# Design review: a nanobody against a helix-turn-helix transcriptional regulator

The target is a helix-turn-helix transcriptional regulator from Cystobacterineae, possibly a single domain of it.

Target sequence: MSGLRRRILVGPTSRNIAESWKAPRAAVLRPIQESFFEQRALELTYRANDVRTVRVVEPHYLLLSWPAWFLLVWDHLRGAVRMLRVDRIESARLTGSTFRVRSSESMLATLGDVFAAL

Starting nanobody, numbered sequentially along the chain: QVQLQESGGGLVQPGGSLRLSCAASGSIADMLVMGWYRQAPGKQREQVATILRTGSIDYADSVKGRFTISRDNAKNTVYLQMNSLKPEDTAVYYCNAYPPRSRYGNADSWGQGTQVTVSS

Computed backbone of the complex, before any changes:
């Protein structure tokens, strides 16, 4: 339990998305939670800017930026660190591949100041 | 751990073509992700092209329309067809595989790389 607190980050309020944000469905949340807690990669469908993509990701951190929840992930499709809005995940399926949690400092550094501008 | 071996690199003039191959020591059919990355001297390794087991493909913006990733599960091989090559494409190209299961994290397998040089 104490290790999970290190994996939860708090960001600034995301007022620019408050009106469009929707609570995630339980069927999407369960595999995300299992991926996060069991450290197993997650296959998901993500929708942004009317584009739907399938991705395989490693959810390293949960970022709470009221009202939004974000996942700080390693994205295997893009080969990069990404911030994914949880409410934009349309479906998710747990995989059998494990990962080790990367440091939040190293992952946030690759994003630069993007986290602060949420 | 699957072993990956790249081939097909070499010296080519601008506008030319090369086809890279990545031969795997075992089945690739169930790999969640296969991909090509490249690293130029003094730069960080960057994604070039990836293909998921589902068939979804992503290309770096700099290579869209010029490069094509494909896979042949029967031959356990992934290809990168590189057309309209530019000097900026000069790099060591690496094959990557992400398996369906692992027990200890850091599941990626990487090849040793093949040099591509685009020069007049």

All structures and binding changes here are computed predictions, not laboratory measurements.

## Trial 1

There is reason to expect that p.Leu52Phe with p.Arg53Leu makes binding much weaker. In the parent, the best design so far, CDR2 residue Leu52 rests against target Val54 and Leu77, while binder Arg53 lies near the like-charged target Arg93. The variant has no reliable pose, so crowding by the phenyl ring is only a guess. Neither substitution is kept.

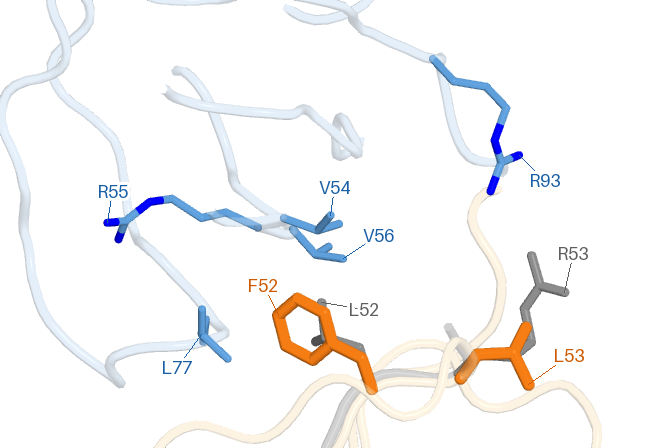
p.Leu52Phe and p.Arg53Leu are overlaid on the parent's pose, with old side chains gray, new ones orange, and target residues including Val54, Leu77 and Arg93 blue. In every panel, a dashed line is a polar contact in that particular model; the text follows the consensus of the predictions, so the two can differ.

## Trial 2

Should the binder carry p.Ser56Asn and p.Arg101Tyr, its predicted affinity holds about steady. Asn56 in CDR2 reaches target Val54, which serine only grazes. In CDR3, Tyr101 preserves arginine's packing on target Gly96 and backbone hydrogen bond to Ser97, suggesting that a positive charge is dispensable here. Binder Ser102 trades side-chain bonds to target Thr98 for backbone pairing. The parent stays.

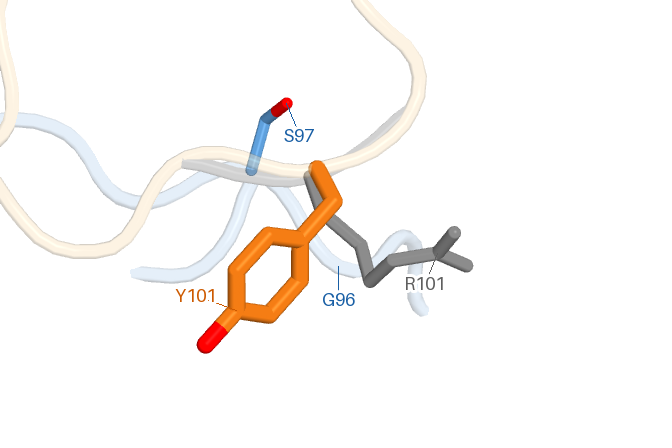
p.Arg101Tyr is shown beside target Gly96 and Ser97.

## Trial 3

For p.Ser102Tyr with p.Asp108Leu, both in CDR3, the predicted binding verdict is unfavorable. Ser102 hydrogen-bonds to target Gly96 and Thr98; tyrosine leans on target Ser97 and makes backbone bonds, but loses the Gly96 pairing and the hydroxyl bonds. Binder Leu108 gives up aspartate's faint touch on target His76. Binder Tyr98 also loses its bond to target Glu58, so the cost may be spread out. The pair is dropped.

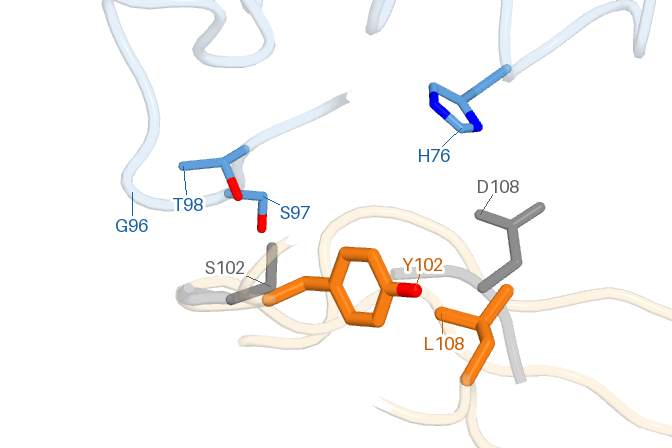
p.Ser102Tyr and p.Asp108Leu appear with target His76, Gly96, Ser97 and Thr98.

## Trial 4

The model says p.Tyr98Leu, p.Pro100Lys and p.Asn106Gln leave the interface about as strong as before. Binder Leu98 retains target His76 and Ser97 but relinquishes tyrosine's contacts with Ala41, Val56 and Glu58. Binder Lys100 pairs with the target's Gly96 and Ser97 backbone as proline does, and binder Gln106 remains peripheral. New bonds from binder Arg103 and Tyr104 may offset the losses. The parent is unchanged.

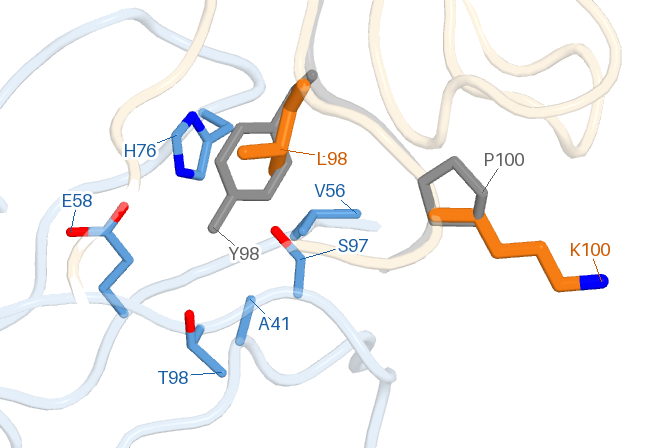
p.Tyr98Leu and p.Pro100Lys are shown with target residues including Glu58, His76 and Ser97.

## Trial 5

The variant with p.Val33Ile and p.Ser102Thr behaves in prediction as a severely compromised binder. In the parent, CDR1 residue Val33 sits against target Val56 and His76, and binder Ser102 bonds to target Gly96 and Thr98. Each substitution adds just a methyl group, yet no dependable pose emerges. Either site may be short of room. Both are discarded.

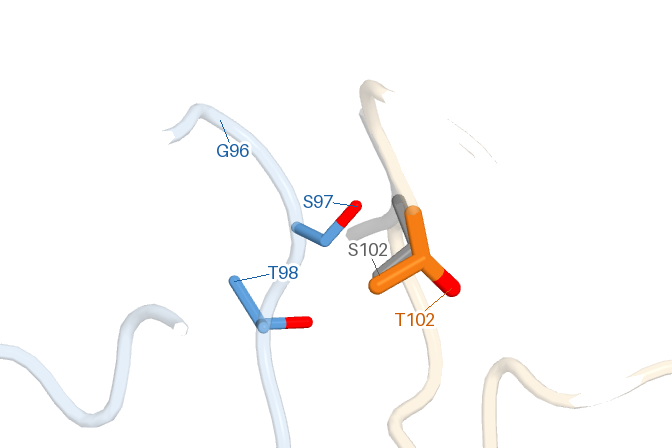
p.Ser102Thr is shown near target Gly96, Ser97 and Thr98.

## Trial 6

There is reason to expect that p.Leu32Phe, p.Asp58Asn and p.Arg101Leu together make binding far weaker. The parent's Leu32 in CDR1 touches target Val56 and Thr95, its Asp58 in CDR2 forms a salt bridge with target Arg78, and its Arg101 lies on target Gly96. Asparagine lacks the charge for that bridge, a plausible cost, though the complex is too uncertain to confirm it. None is retained.

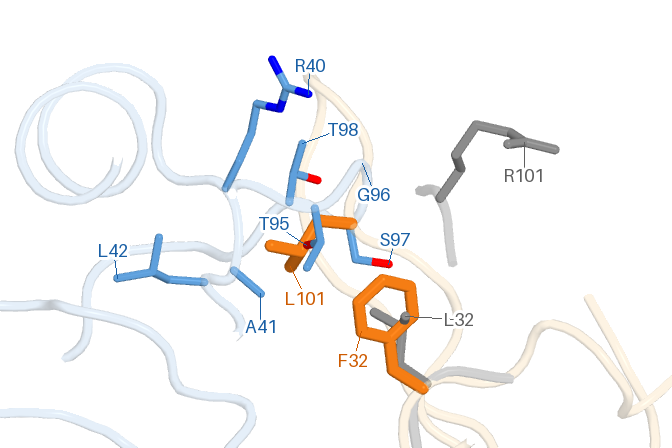
p.Leu32Phe and p.Arg101Leu are superimposed on the parent's pose near target Ala41, Thr95 and Gly96.

## Trial 7

Should the binder carry p.Asp58Phe and p.Arg101Ile, its predicted affinity falls sharply. Phenylalanine cannot replace the charge pairing of binder Asp58 with target Arg78, and branched isoleucine might constrain the binder's backbone beside target Gly96 and Ser97. With no credible pose, both explanations remain conjecture. The parent stands.

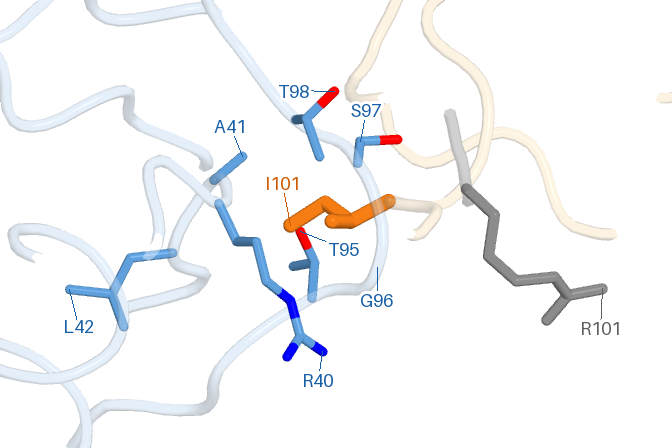
p.Arg101Ile is placed on the parent's pose beside target residues including Gly96 and Ser97.

## Trial 8

For p.Pro99Asp, p.Ser102Arg and p.Tyr104Arg, the predicted binding verdict is strongly unfavorable. The parent's Pro99 and Ser102 tie CDR3 to target Gly96 through Thr98, while its Tyr104 skims target Thr98 and Arg100. Losing proline's rigidity or putting positive charge near target Arg100 could unsettle the loop, but the model cannot place this variant reliably. It is set aside.

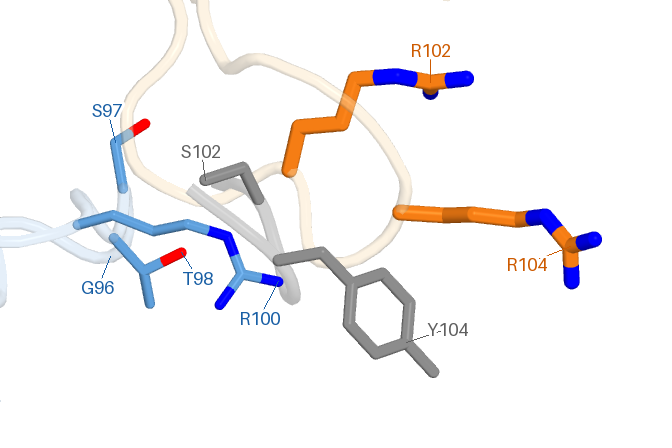
p.Ser102Arg and p.Tyr104Arg are overlaid on the parent's pose with target Gly96, Ser97, Thr98 and Arg100.

## Trial 9

The model says p.Leu32Phe with p.Thr50Tyr greatly weakens the interface. The parent's Thr50 in CDR2 both touches target Leu77 and hydrogen-bonds to its backbone, while its Leu32 meets target Val56 and Thr95. Aromatic rings may be too bulky for these sites, although no trustworthy pose shows a clash. Neither substitution goes forward.

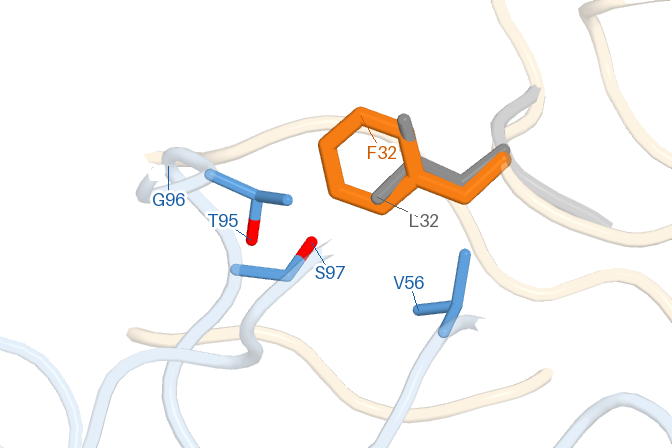
p.Leu32Phe is laid onto the parent's pose near target Val56, Thr95, Gly96 and Ser97.

## Trial 10

The variant with p.Asn106Gln and p.Ala107Gly behaves in prediction as an improved binder. The contacts do not explain why: binder Gln106 only brushes target Thr98, binder Gly107 has no steady partner, and binder Thr50 loses its packing against target Leu77. Glycine may let CDR3 relax, but it is not tested alone. This variant becomes the parent.

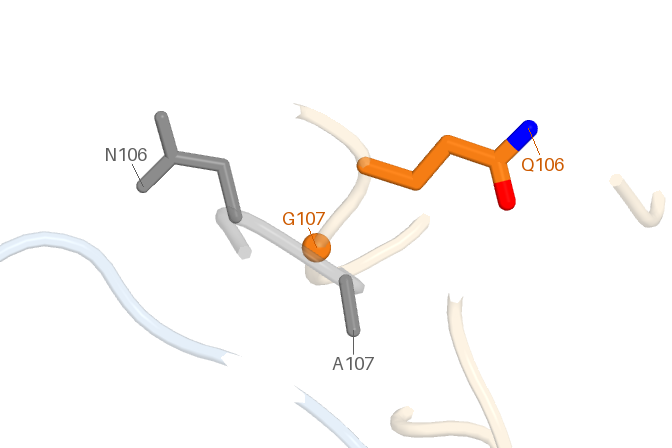
p.Asn106Gln and p.Ala107Gly are shown with the old binder laid onto the new pose and no target residue near enough to draw.

## Trial 11

There is reason to expect that p.Tyr98Leu with p.Asp108Asn makes binding stronger. The parent's Asp108 now lies near target Glu58, and neutral asparagine probably relieves that repulsion. Charge removal is no guarantee, since leucine there belongs to the weaker variant of trial 3. Binder Leu98 again keeps only target His76 and Ser97, and binder Thr50 regains its packing on target Leu77. Both substitutions enter the parent.

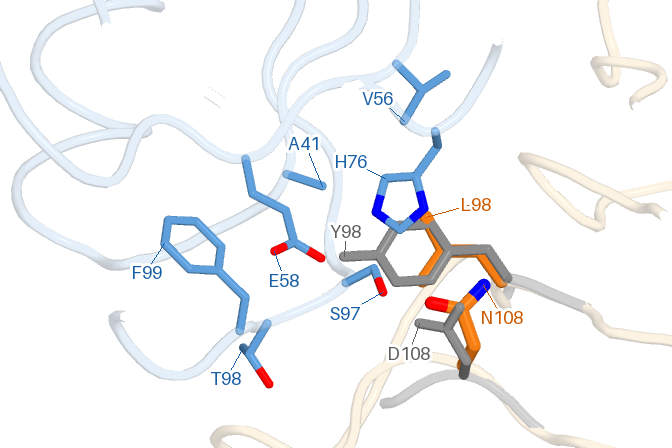
p.Tyr98Leu and p.Asp108Asn appear with target residues including Glu58, His76 and Ser97.

## Trial 12

Should the binder carry p.Leu52Phe and p.Arg53Lys, its predicted affinity drops steeply. In this parent, Leu52 nestles against target Val54, Arg55, Val56 and Leu77, and binder Arg53 forms a salt bridge with target Glu43. Lysine preserves the charge, yet the pose is unresolved, as in trial 1. That casts suspicion on the shared phenylalanine, though both variants also lose arginine. The parent is retained.

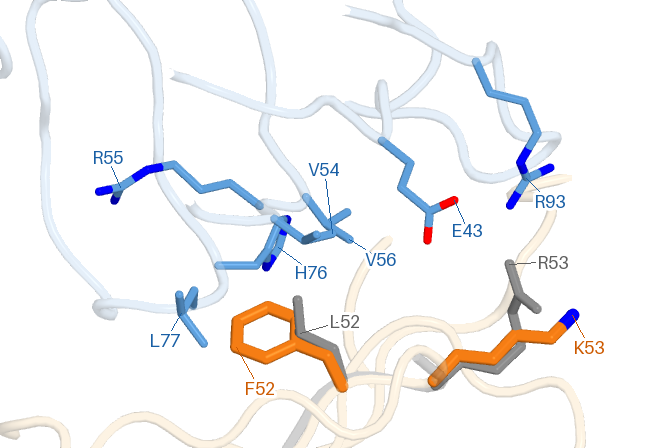
p.Leu52Phe and p.Arg53Lys are superimposed on the parent's pose near target Glu43, Val54, Val56 and Leu77.

## Trial 13

For p.Arg101Gln, p.Ser102Gly and p.Gly105Leu, the predicted binding verdict is unfavorable. These CDR3 positions leave target Gly96 and Thr98 as the nanobody adopts a different pose. Binder Gln101 meets target Glu105 and Leu108, binder Gly102 grazes target Leu9, and binder Leu105 settles among target Leu9, Gly11, Leu63 and Leu108. The new hydrophobic contacts apparently do not repay the lost interface, and the variant is dropped.

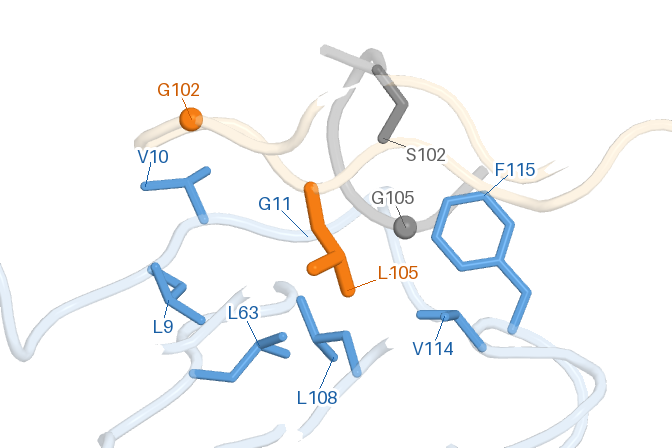
p.Gly105Leu and p.Ser102Gly are shown near target Leu9, Val10, Leu63 and Leu108, with the old binder laid onto the new pose.

## Trial 14

The model says p.Leu98Phe, p.Tyr104Leu and p.Gly105Lys weaken the interface drastically, leaving no convincing pose. The parent's Leu98 contacts target His76 and Ser97, and its Tyr104 and Gly105 make backbone bonds to target Thr98. Tyrosine fits at binder position 98 in earlier designs, so ring size alone is a poor explanation. Losing Gly105, as in trial 13, may instead restrict the loop. Nothing is carried forward.

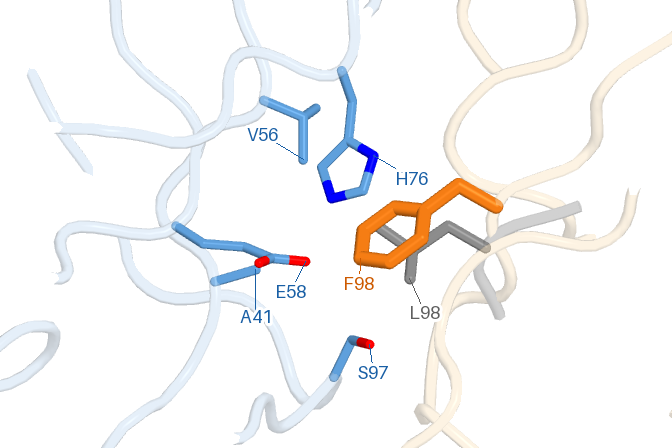
p.Leu98Phe is shown among target Ala41, Val56, Glu58, His76 and Ser97.

## Trial 15

The variant with p.Thr50Ser, p.Asp58Pro and p.Arg101His behaves in prediction as a badly compromised binder. The parent's Thr50 and Asp58 hold target Leu77 and Arg78, and its Arg101 touches target Gly96. Serine offers less packing surface, and proline removes the salt bridge and may distort the binder's strand. The pose is too uncertain to separate these effects, and the parent stays.

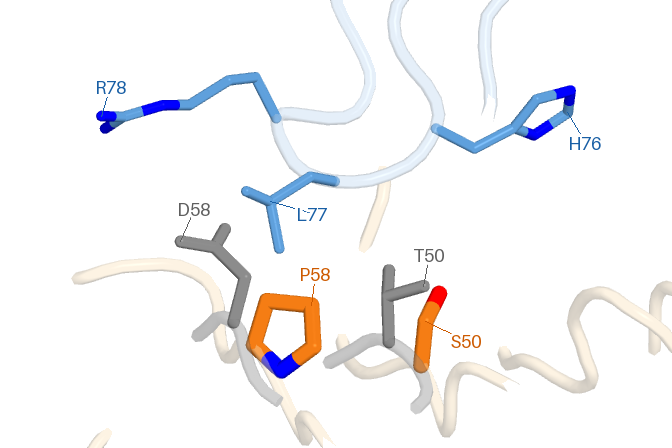
p.Asp58Pro and p.Thr50Ser appear beside target His76, Leu77 and Arg78.

## Trial 16

There is reason to expect that p.Ser56Ile, p.Pro100Lys and p.Tyr104Gly make binding stronger. Binder Ile56 presses against target Val54 and Leu77, a hydrophobic patch that serine hardly reaches. Binder Lys100 and Gly104 preserve their predecessors' backbone bonds. Binder Gly105 gains backbone pairing with target Phe99, and binder Gln106 now touches that residue and hydrogen-bonds to target Glu58. Better packing and a more pliable CDR3 may both contribute. All three substitutions are kept.

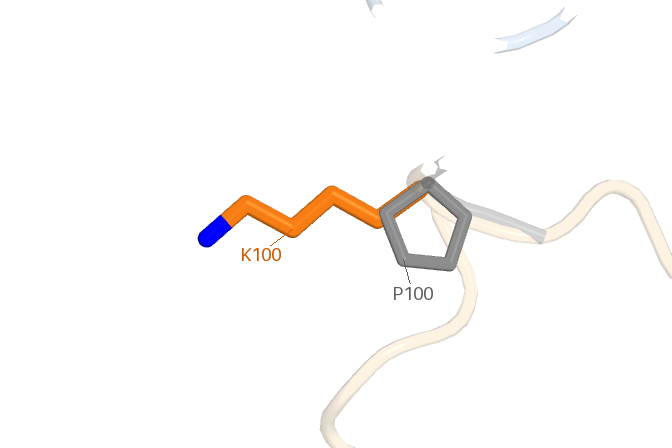
p.Pro100Lys is shown with no target residue close enough to be drawn.

## What the target wants

The best design combines p.Ser56Ile, p.Tyr98Leu, p.Pro100Lys, p.Tyr104Gly, p.Asn106Gln, p.Ala107Gly and p.Asp108Asn. It is predicted to bind far better than the starting nanobody, with a confidently modelled interface.

Final sequence: QVQLQESGGGLVQPGGSLRLSCAASGSIADMLVMGWYRQAPGKQREQVATILRTGIIDYADSVKGRFTISRDNAKNTVYLQMNSLKPEDTAVYYCNALPKRSRGGQGNSWGQGTQVTVSS

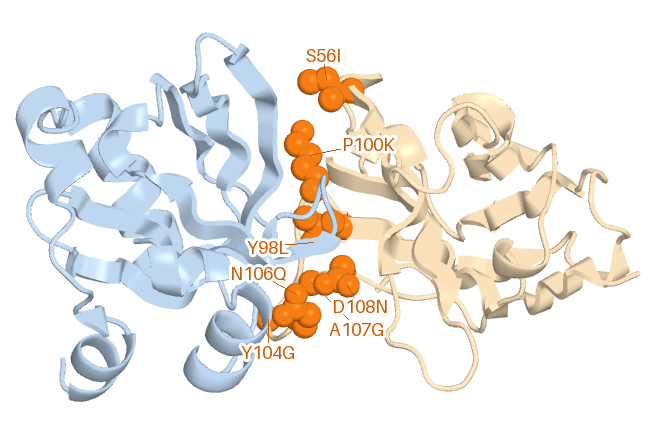
The whole final complex shows the target in pale blue, the binder in pale orange, and side chains that differ from the start as orange spheres.

The predictions favor a CDR3 that hydrogen-bonds, largely through its backbone, along the target loop from Gly96 to Arg100. On the binder, that means Pro99, a small polar Ser102, and glycines at 104, 105 and 107, with more latitude at 100. Around target Glu58 and His76, they favor binder Leu98 and neutral amides at 106 and 108.

Against target Val54, Val56, His76, Leu77 and Thr95, the favored binder side chains are aliphatic: Leu32, Val33, Leu52 and Ile56. Binder Gln47 and Thr50 supply hydrogen bonds to the target's Leu77 backbone, binder Tyr37 covers target Gly79, and an acidic binder Asp58 answers target Arg78.

The predictions disfavor aromatic rings at binder positions 32, 50 and 52, and any tested replacement of binder Asp58, Ser102 or Gly105. Every trial changes several residues, and Asp58 never changes without Arg101, so these preferences are inferred from combinations.